Mutating a nanobody against a DUF5680 domain-containing protein

Target, a DUF5680 domain-containing protein: MEKKTLLEFIANAHKHTYAAPKEVRKQHRCEVPILEGHKDYEFVEEDLSYHDSYAGSQWAPGREVVFFQGNPIWCMAYQGQHNAKYDDAFFQEQAFPFLKKALTNFDRSMPFRGPKEFSDGDFKYTFEMDGDYDYFKGQERILYKGESVFFQDVMGSLIK

Starting nanobody binder, numbered sequentially along its chain: QVQLVESGGGLVQPGRSLRLSCAASGYIFGTLSFAWYRQAPGKQRELVASINILGGTKYADSVKGRFTISRDNGKNTVYLQMNSLKPEDTAVYYCNVKPGAYWGQGTQVTVSS

Computed backbone of the complex, before any changes:
């Protein structure tokens, strides 16, 4: 699988799932998750398919996998946390809308989360990454007035 | 490309059974969830049943206990066994890979006395 083709597919999958508007994201929600208590999302384009599964909300570990012709070829695991000082209304009304804006400004050469930096008003988004699409780890973070309100660790790899 | 072809529809009397099949082409069958939807004249398309990659299922309340969705990964086929059919089940039935927005052409089921 060419790197460019894989990265373009990953970006498209994200645009239809966690980075999508709510109405689009619902169209990709699985009615029956693989594991009890999980939320699962799928996306398909030709011979490539994508499956994302996570549980929780404030602390929501999960994993996404890309398949080519039925075989798993790439995955990214993630886990993140909300700052407990901030309530659900803050996240739903302010932090998550900001996150969606940041995620739509992603770098096409590393479409795994958002851009290296993005700011809007009192909010700042960062994504630091070590490695490349074939083996990497990274962390995204949202700051509000300089205070961290959300972070998520990621790790990803080709599957051989 | 993914192609979905439904078959098994027809005209039946109330109380009878039908088995719908959805044949899928391509390599991705085993990695995707499938669903059956139906659309009656003048109504919106509604979910009937869904099945995940491990065989977990979900049903609309109106068909629970009467319909069974299943899959055979060896044959790349999804089935809908429809028992105790009622006139209200009359509709075009569509097989769907929801995440990819792939739909079959539909198969007509008519339940009439």
């Amino acid at each position: 699988m060419e790197k460019k083709t894989l990265l373009e597919f990953i970006a498209n999958a994200h645009k239809h799932t966690y980075a999508a508007p709510k109405e689009v994201r619902k169209q990709h929600r699985c009615e029956v998750p693989i594991l009890e208590g999980h939320k699962d999302y799928e996306f398909v384009e030709e011979d490539l398919s994508y499956h994302d599964s996570y549980a929780g909300s404030q602390w929501a570990p999960g994993r996404e996998v890309v398949f080519f012709q039925g075989n798993p070829i790439w995955c990214m695991a993630y886990q993140g946390q909300h700052n407990a000082k901030y309530d659900d209304a803050f996240f739903q009304e302010q932090a998550f809308p900001f996150l969606k804006k940041a995620l739509t400004n992603f770098d096409r050469s590393m479409p795994f989360r958002g851009p290296k930096e993005f700011s809007d008003g009192d909010f700042k988004y960062t994504f630091e990454m070590d490695g490349d699409y074939d083996y990497f780890k990274g962390q995204e973070r949202i700051l509000y007035k300089g205070e961290s309100v959300f972070f998520q660790d990621v790790m990803g790899s080709l599957i051989k | 490309q993914v192609q979905l072809v439904e078959s098994g529809g027809g005209l039946v009397q109330p109380g009878r059974s039908l088995r719908l099949s959805c044949a899928a082409s391509g390599y991705i069958f085993g990695t995707l969830s499938f669903a059956w939807y139906r659309q009656a004249p003048g109504k919106q398309r509604e979910l009937v049943a869904s099945i995940n990659i491990l065989g977990g299922t979900k049903y609309a309340d109106s068909v629970k206990g009467r319909f069974t969705i299943s899959r055979d990964n060896g044959k790349n086929t999804v089935y809908l066994q429809m028992n105790s059919l009622k006139p209200e089940d009359t509709a075009v039935y569509y097989c769907n890979v929801k995440p990819g927005a792939y739909w079959g052409q539909g198969t007509q089921v008519t339940v009439s006395s």

All structures and binding outcomes here are computed predictions, with no experimental measurements behind them.

1. Is the binder with I28V and L54D predicted to hold the target more tightly or more loosely than the starting design? Result: Far more loosely, in the prediction. Binder I28 in CDR1 originally rests against target V44 and D47, and binder L54 in CDR2 against target I34. The variant cannot be placed reliably. A charge beside nonpolar I34 may be costly, but either mutation could be responsible. The start remains the working design.

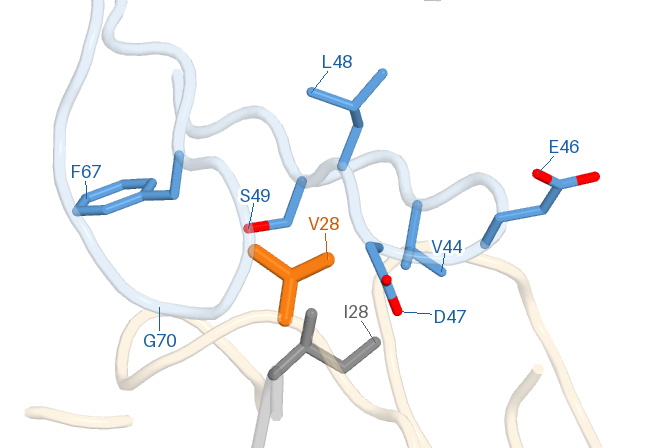
I28V on the earlier pose near target V44 and D47, with the old side chain gray, the new one orange and target residues blue. The close-ups each come from a single predicted structure, whose polar contacts are dashed; the discussion ignores those that don't recur across predictions.

2. Assume L54F is introduced. Is binding predicted to drop? Result: Yes, it is predicted to drop. Leucine contacts target I34, whereas the phenylalanine variant has no dependable placement. Both side chains are hydrophobic, so this lone mutation suggests that size or shape also matters here.

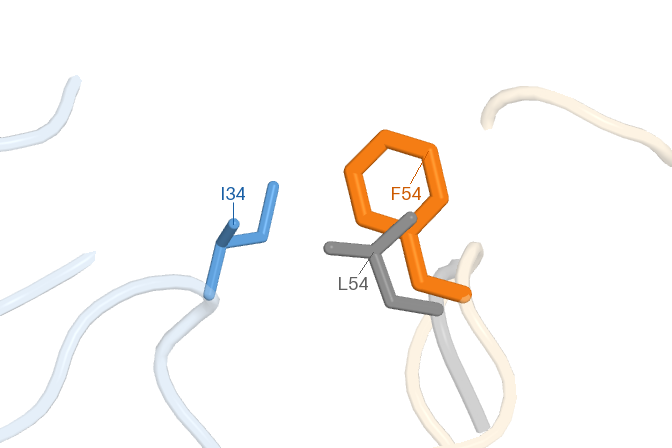
L54F beside target I34.

3. Do S33P and L54V push the predicted affinity up or down? Result: Down, by a large computed margin. Binder S33 in CDR1 hydrogen-bonds to target E42 through both backbone and side chain. The new contacts are uncertain, but proline lacks both the backbone NH and the hydroxyl, and the shorter valine may reach target I34 less well.

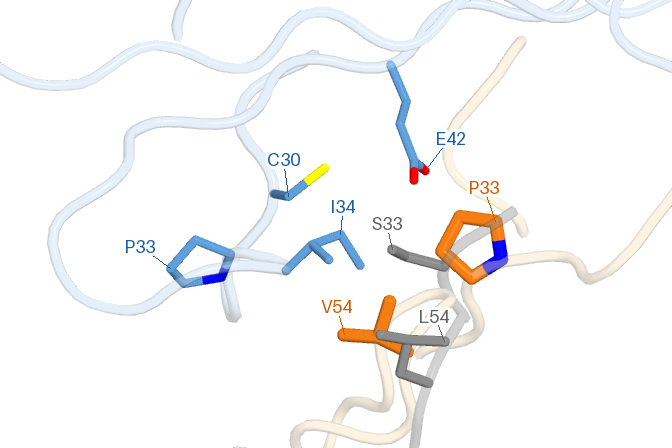
S33P and L54V on the earlier pose, with target I34 and E42.

4. Is the variant with N52V and P99V worth pursuing for binding? Result: No, it is predicted to bind far worse. Binder N52 in CDR2 hydrogen-bonds to the backbone of target V32 and P33, while binder P99 in CDR3 touches target E42. Valine's side chain cannot form those bonds, a plausible cost, though no trustworthy structure of the variant shows it.

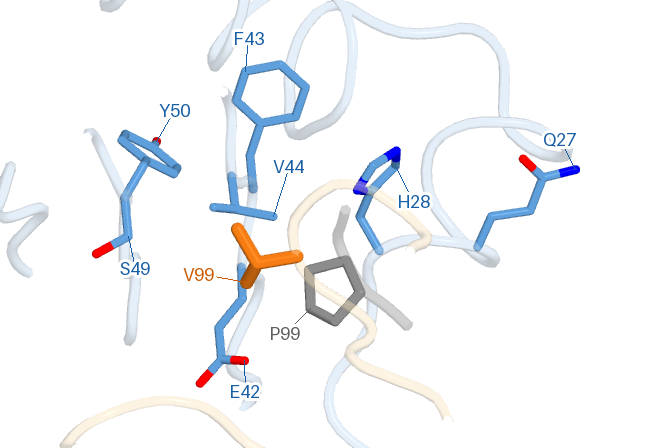
P99V on the earlier pose, near target H28 and E42.

5. Do T31L and N52G make the modelled binding tighter or looser? Result: Much looser, as modelled. Binder T31 in CDR1 hydrogen-bonds to target S49 and sits against target F67 and G70. How the variant docks is unclear. Both mutations remove hydrogen-bonding side chains, so either may contribute.

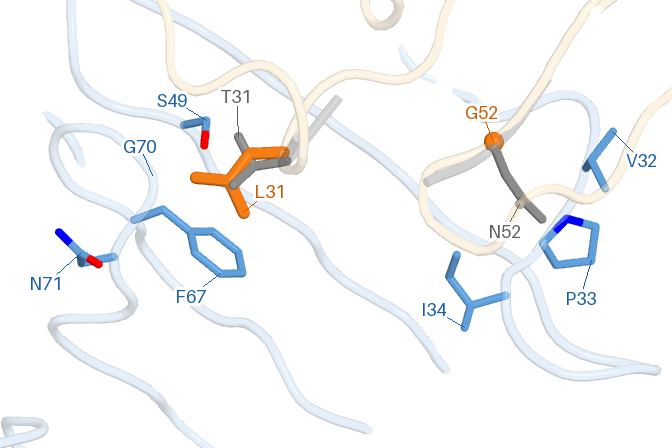
T31L and N52G on the earlier pose, with target V32, P33, S49 and F67.

6. With N52D and P99F, is binding expected to fall? Result: Yes, it is expected to fall steeply. Aspartate resembles asparagine in shape but cannot donate a side-chain hydrogen bond to the target's V32 and P33 backbone. Phenylalanine adds bulk near target E42. Without a reliable model of the complex, both explanations remain tentative.

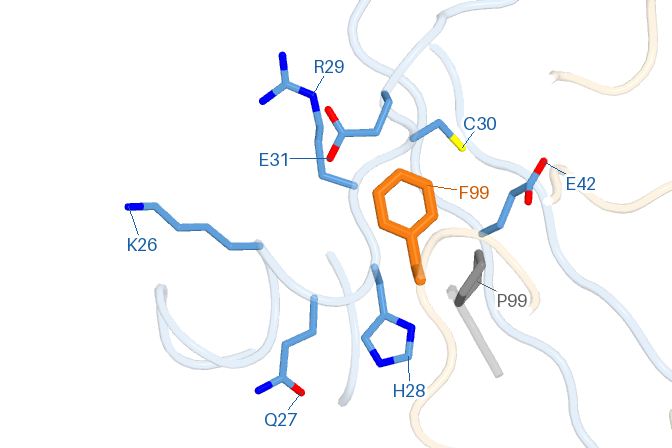
P99F on the earlier pose, near target H28, C30 and E42.

7. Which way do I28V and L54G move the computed affinity? Result: Far down, in the prediction. The mutations trim the binder side chains that meet target V44, D47 and I34, and the variant's position is unresolved. Lost nonpolar contact is a reasonable guess, though I28V is again inseparable from a mutation at binder position 54.

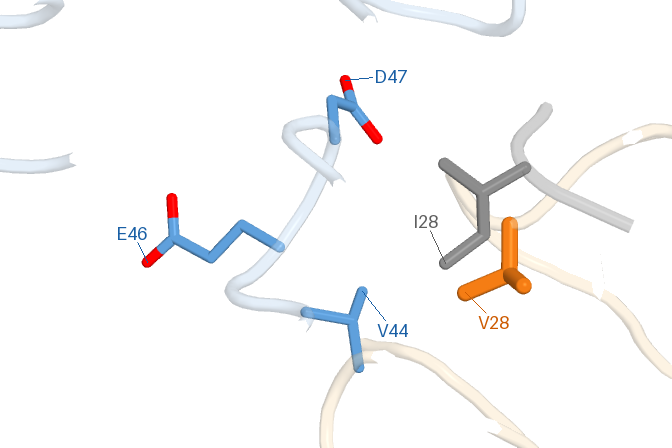
I28V on the earlier pose, with target V44, E46 and D47.

8. Are L32F and T57M worth pursuing for binding? Result: No, predicted binding is far worse. Binder L32 in CDR1 leans on target strand residue V44, while binder T57 in CDR2 only grazes target V32. The larger replacements may crowd the interface, but their contacts cannot be assigned with confidence.

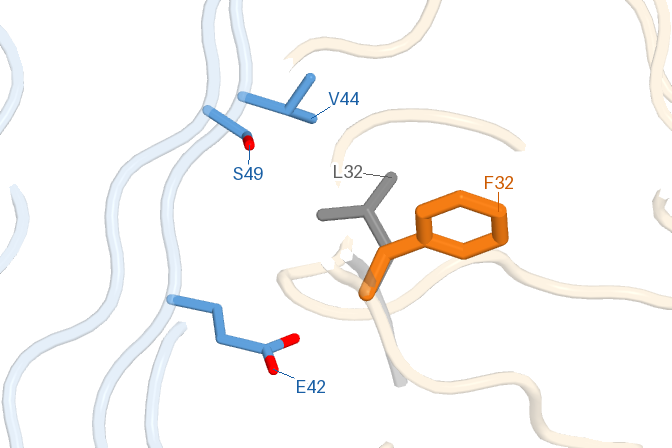
L32F on the earlier pose, with target E42, V44 and S49.

9. Is the K98A variant expected to bind more tightly or more loosely? Result: Far more tightly, by prediction. Binder K98 in CDR3 gives up a salt bridge with target E31, and the alanine contacts target V44 instead. Binder K58 loses its close packing against E31 but keeps its own salt bridge. The small side chain may let CDR3 settle better, outweighing the lost charge pair. K98A enters the working design.

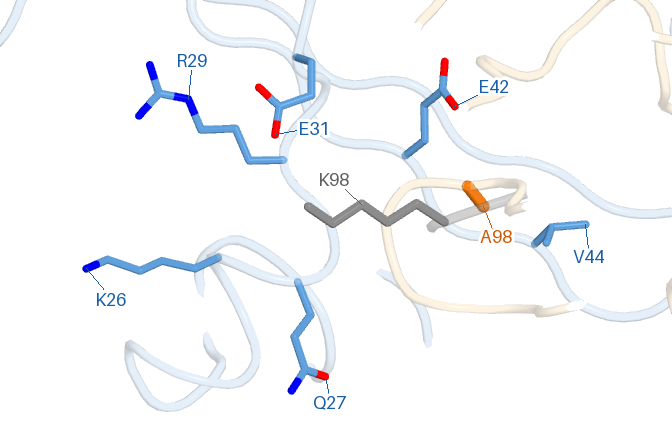
K98A with target E31, E42 and V44.

10. Suppose S33R and Y102K are added. Is binding predicted to drop? Result: Yes, a large drop is predicted. The mutations replace binder S33, which hydrogen-bonds to target E42, and the CDR3 tyrosine that lies against target V44. No convincing arrangement emerges. Although arginine could pair with glutamate, it may be too long for the serine's place.

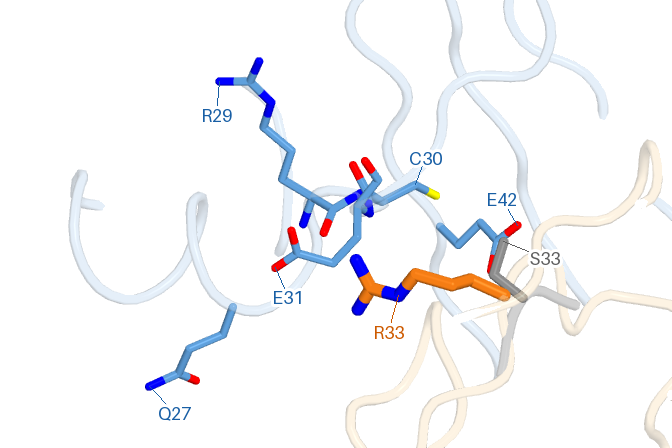
S33R on the earlier pose, near target E31 and E42.

11. Do G56N and G100R send the modelled affinity up or down? Result: Down, as modelled. Binder G100 in CDR3 shares a backbone hydrogen bond with target helix residue Q27, whereas the arginine only brushes target H28. Binder N56 in CDR2 skims target V32, as glycine does, plus P33 and I34. Binder K58 gains contact with target E31 and V32, but binder N52 loses its packing against I34. The losses may outweigh the gains.

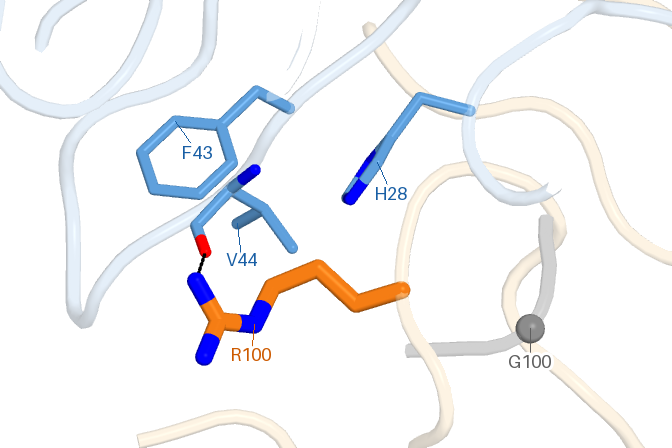
G100R near target H28, F43 and V44, with the old binder laid onto the new pose.

12. Is the combination of I28T and P99G worth pursuing for binding? Result: Yes, it is predicted to bind better. Binder T28 keeps the contacts with target V44 and D47 and adds S49. Binder P99, by now against target H28, R29, C30 and E42, gives way to a glycine whose backbone hydrogen-bonds to H28. Threonine may suit its partly polar surroundings, and glycine may free the loop, but their effects are not separated. Both join the working design.

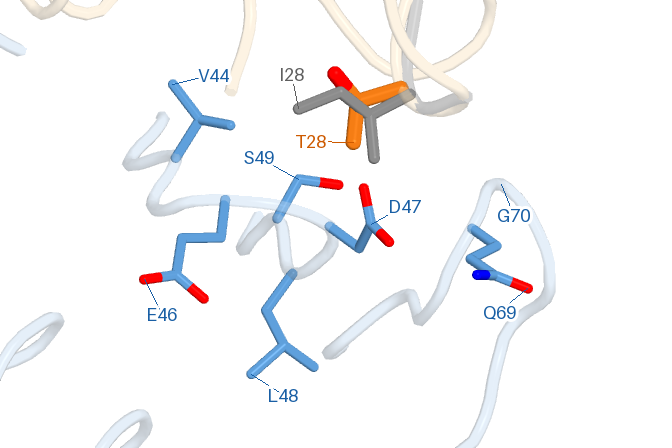
I28T with target V44, D47 and S49.

13. Do L32G and G99F tighten or loosen the predicted binding? Result: They are predicted to loosen it greatly. The binder loses the leucine that meets target V44, and a bulky ring replaces the glycine bonded to target H28. A cavity or a crowded CDR3 could explain this, though the variant's binding geometry is uncertain.

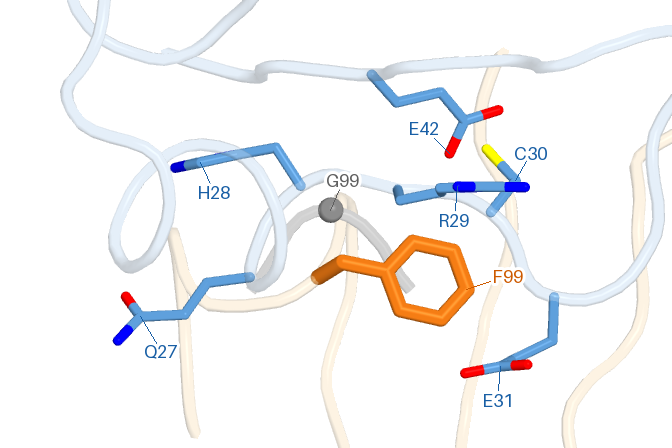
G99F with target Q27, H28 and E42.

14. If Y27F and N52R are introduced, is binding expected to weaken? Result: Yes, it is expected to weaken sharply. Binder Y27 in CDR1 touches target Q69, and phenylalanine keeps its ring. Arginine is the more drastic change and may not fit where binder N52 meets the target's V32 to I34 loop. No dependable structure settles which mutation matters.

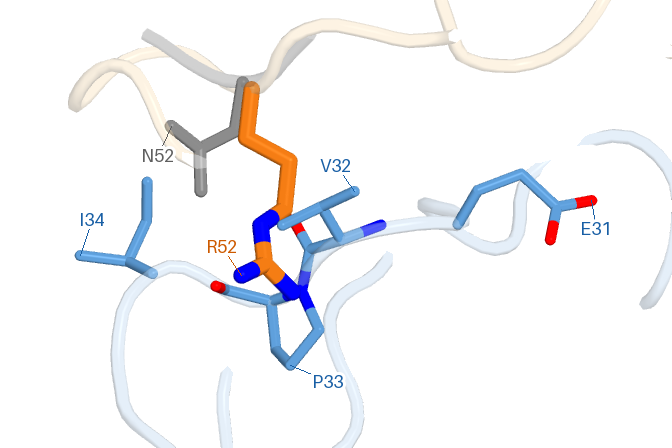
N52R on the earlier pose, with target V32, P33 and I34.

15. Do S50D and Y102L raise or lower the computed affinity? Result: Neither, it seems; predicted binding stays about level. Binder D50 in CDR2 keeps serine's contact with target E31 and adds V32, while binder L102 retains only a faint touch of target V44. The contacts do not explain why an acid is tolerated beside E31, and opposing effects may cancel. The working design is unchanged.

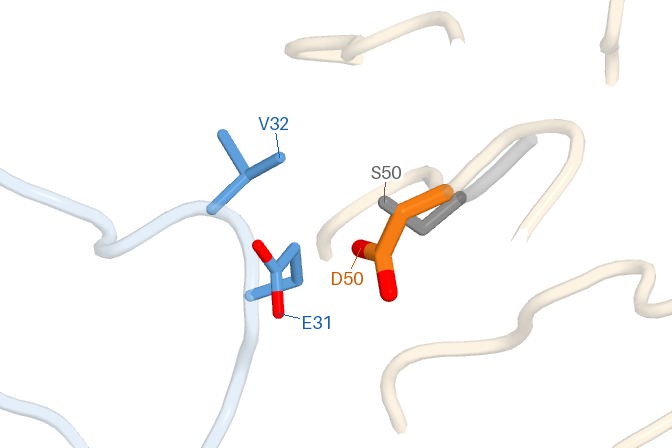
S50D with target E31 and V32.

16. Do S33L and K58Y merit pursuing for binding? Result: No, the variant is predicted to bind much worse. Leucine lacks the hydroxyl that binder S33 offers target E42, and tyrosine cannot reproduce the salt bridge from binder K58 in CDR2 to target E31. Leaving these acids without their partners may be the cost, although the new contacts are unknown.

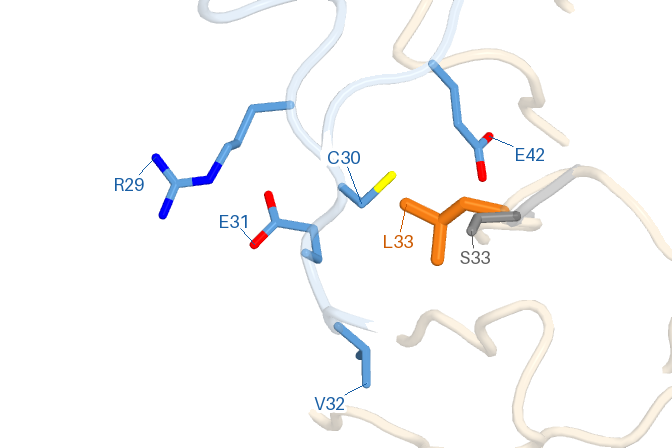
S33L on the earlier pose, near target E31 and E42.

17. Is the variant with I53M and G100K predicted to bind more tightly or more loosely? Result: More tightly than the working design, as computed. Binder M53 in CDR2 keeps isoleucine's contact with target I34 and also reaches H51. Binder K100 lies against target Q27 and forms a backbone hydrogen bond with it, where glycine by now makes only slight contact. Binder A101 and Y102 gain hydrogen bonds to the backbones of target Q27 and V44 respectively, and binder A98 meets target E42, while binder G99 loses its bond to target H28. Longer reach and a resettled CDR3 may both help. Both mutations are kept.

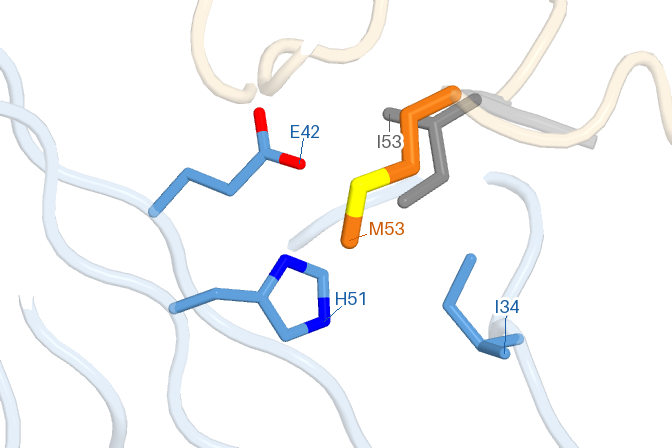
I53M with target I34, E42 and H51.

The best design carries I28T, I53M, K98A, P99G and G100K, has a confidently modelled interface, and is predicted to bind far better than the start: QVQLVESGGGLVQPGRSLRLSCAASGYTFGTLSFAWYRQAPGKQRELVASINMLGGTKYADSVKGRFTISRDNGKNTVYLQMNSLKPEDTAVYYCNVAGKAYWGQGTQVTVSS

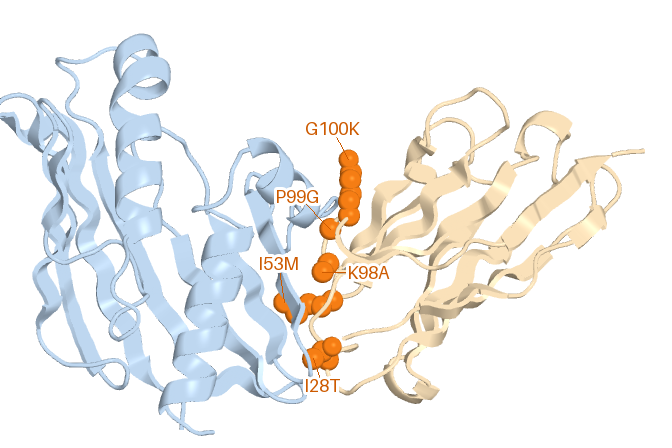
The final complex, with the target pale blue, the binder pale orange and side chains that differ from the start as orange spheres.

For this target, the predictions favor compact polar side chains in the binder's CDR1: T28 near target V44, D47 and S49, T31 bonded to S49, and S33 bonded to E42, with nonpolar binder L32 against V44. In CDR2 they favor N52 to bond to the target loop's backbone, aliphatic M53 and L54 against target I34, and positive K58 opposite target E31. In CDR3 they favor alanine over lysine at 98, the only gain traced to a single mutation, followed by glycine at 99 and a stretch from K100 to Y102 that bonds to the backbone of target Q27 and V44.

The predictions disfavor phenylalanine at binder position 54. On the weaker evidence of paired mutations, they also discourage other replacements of binder L54, changes to T31, L32, S33, N52 or K58, and valine or phenylalanine at 99.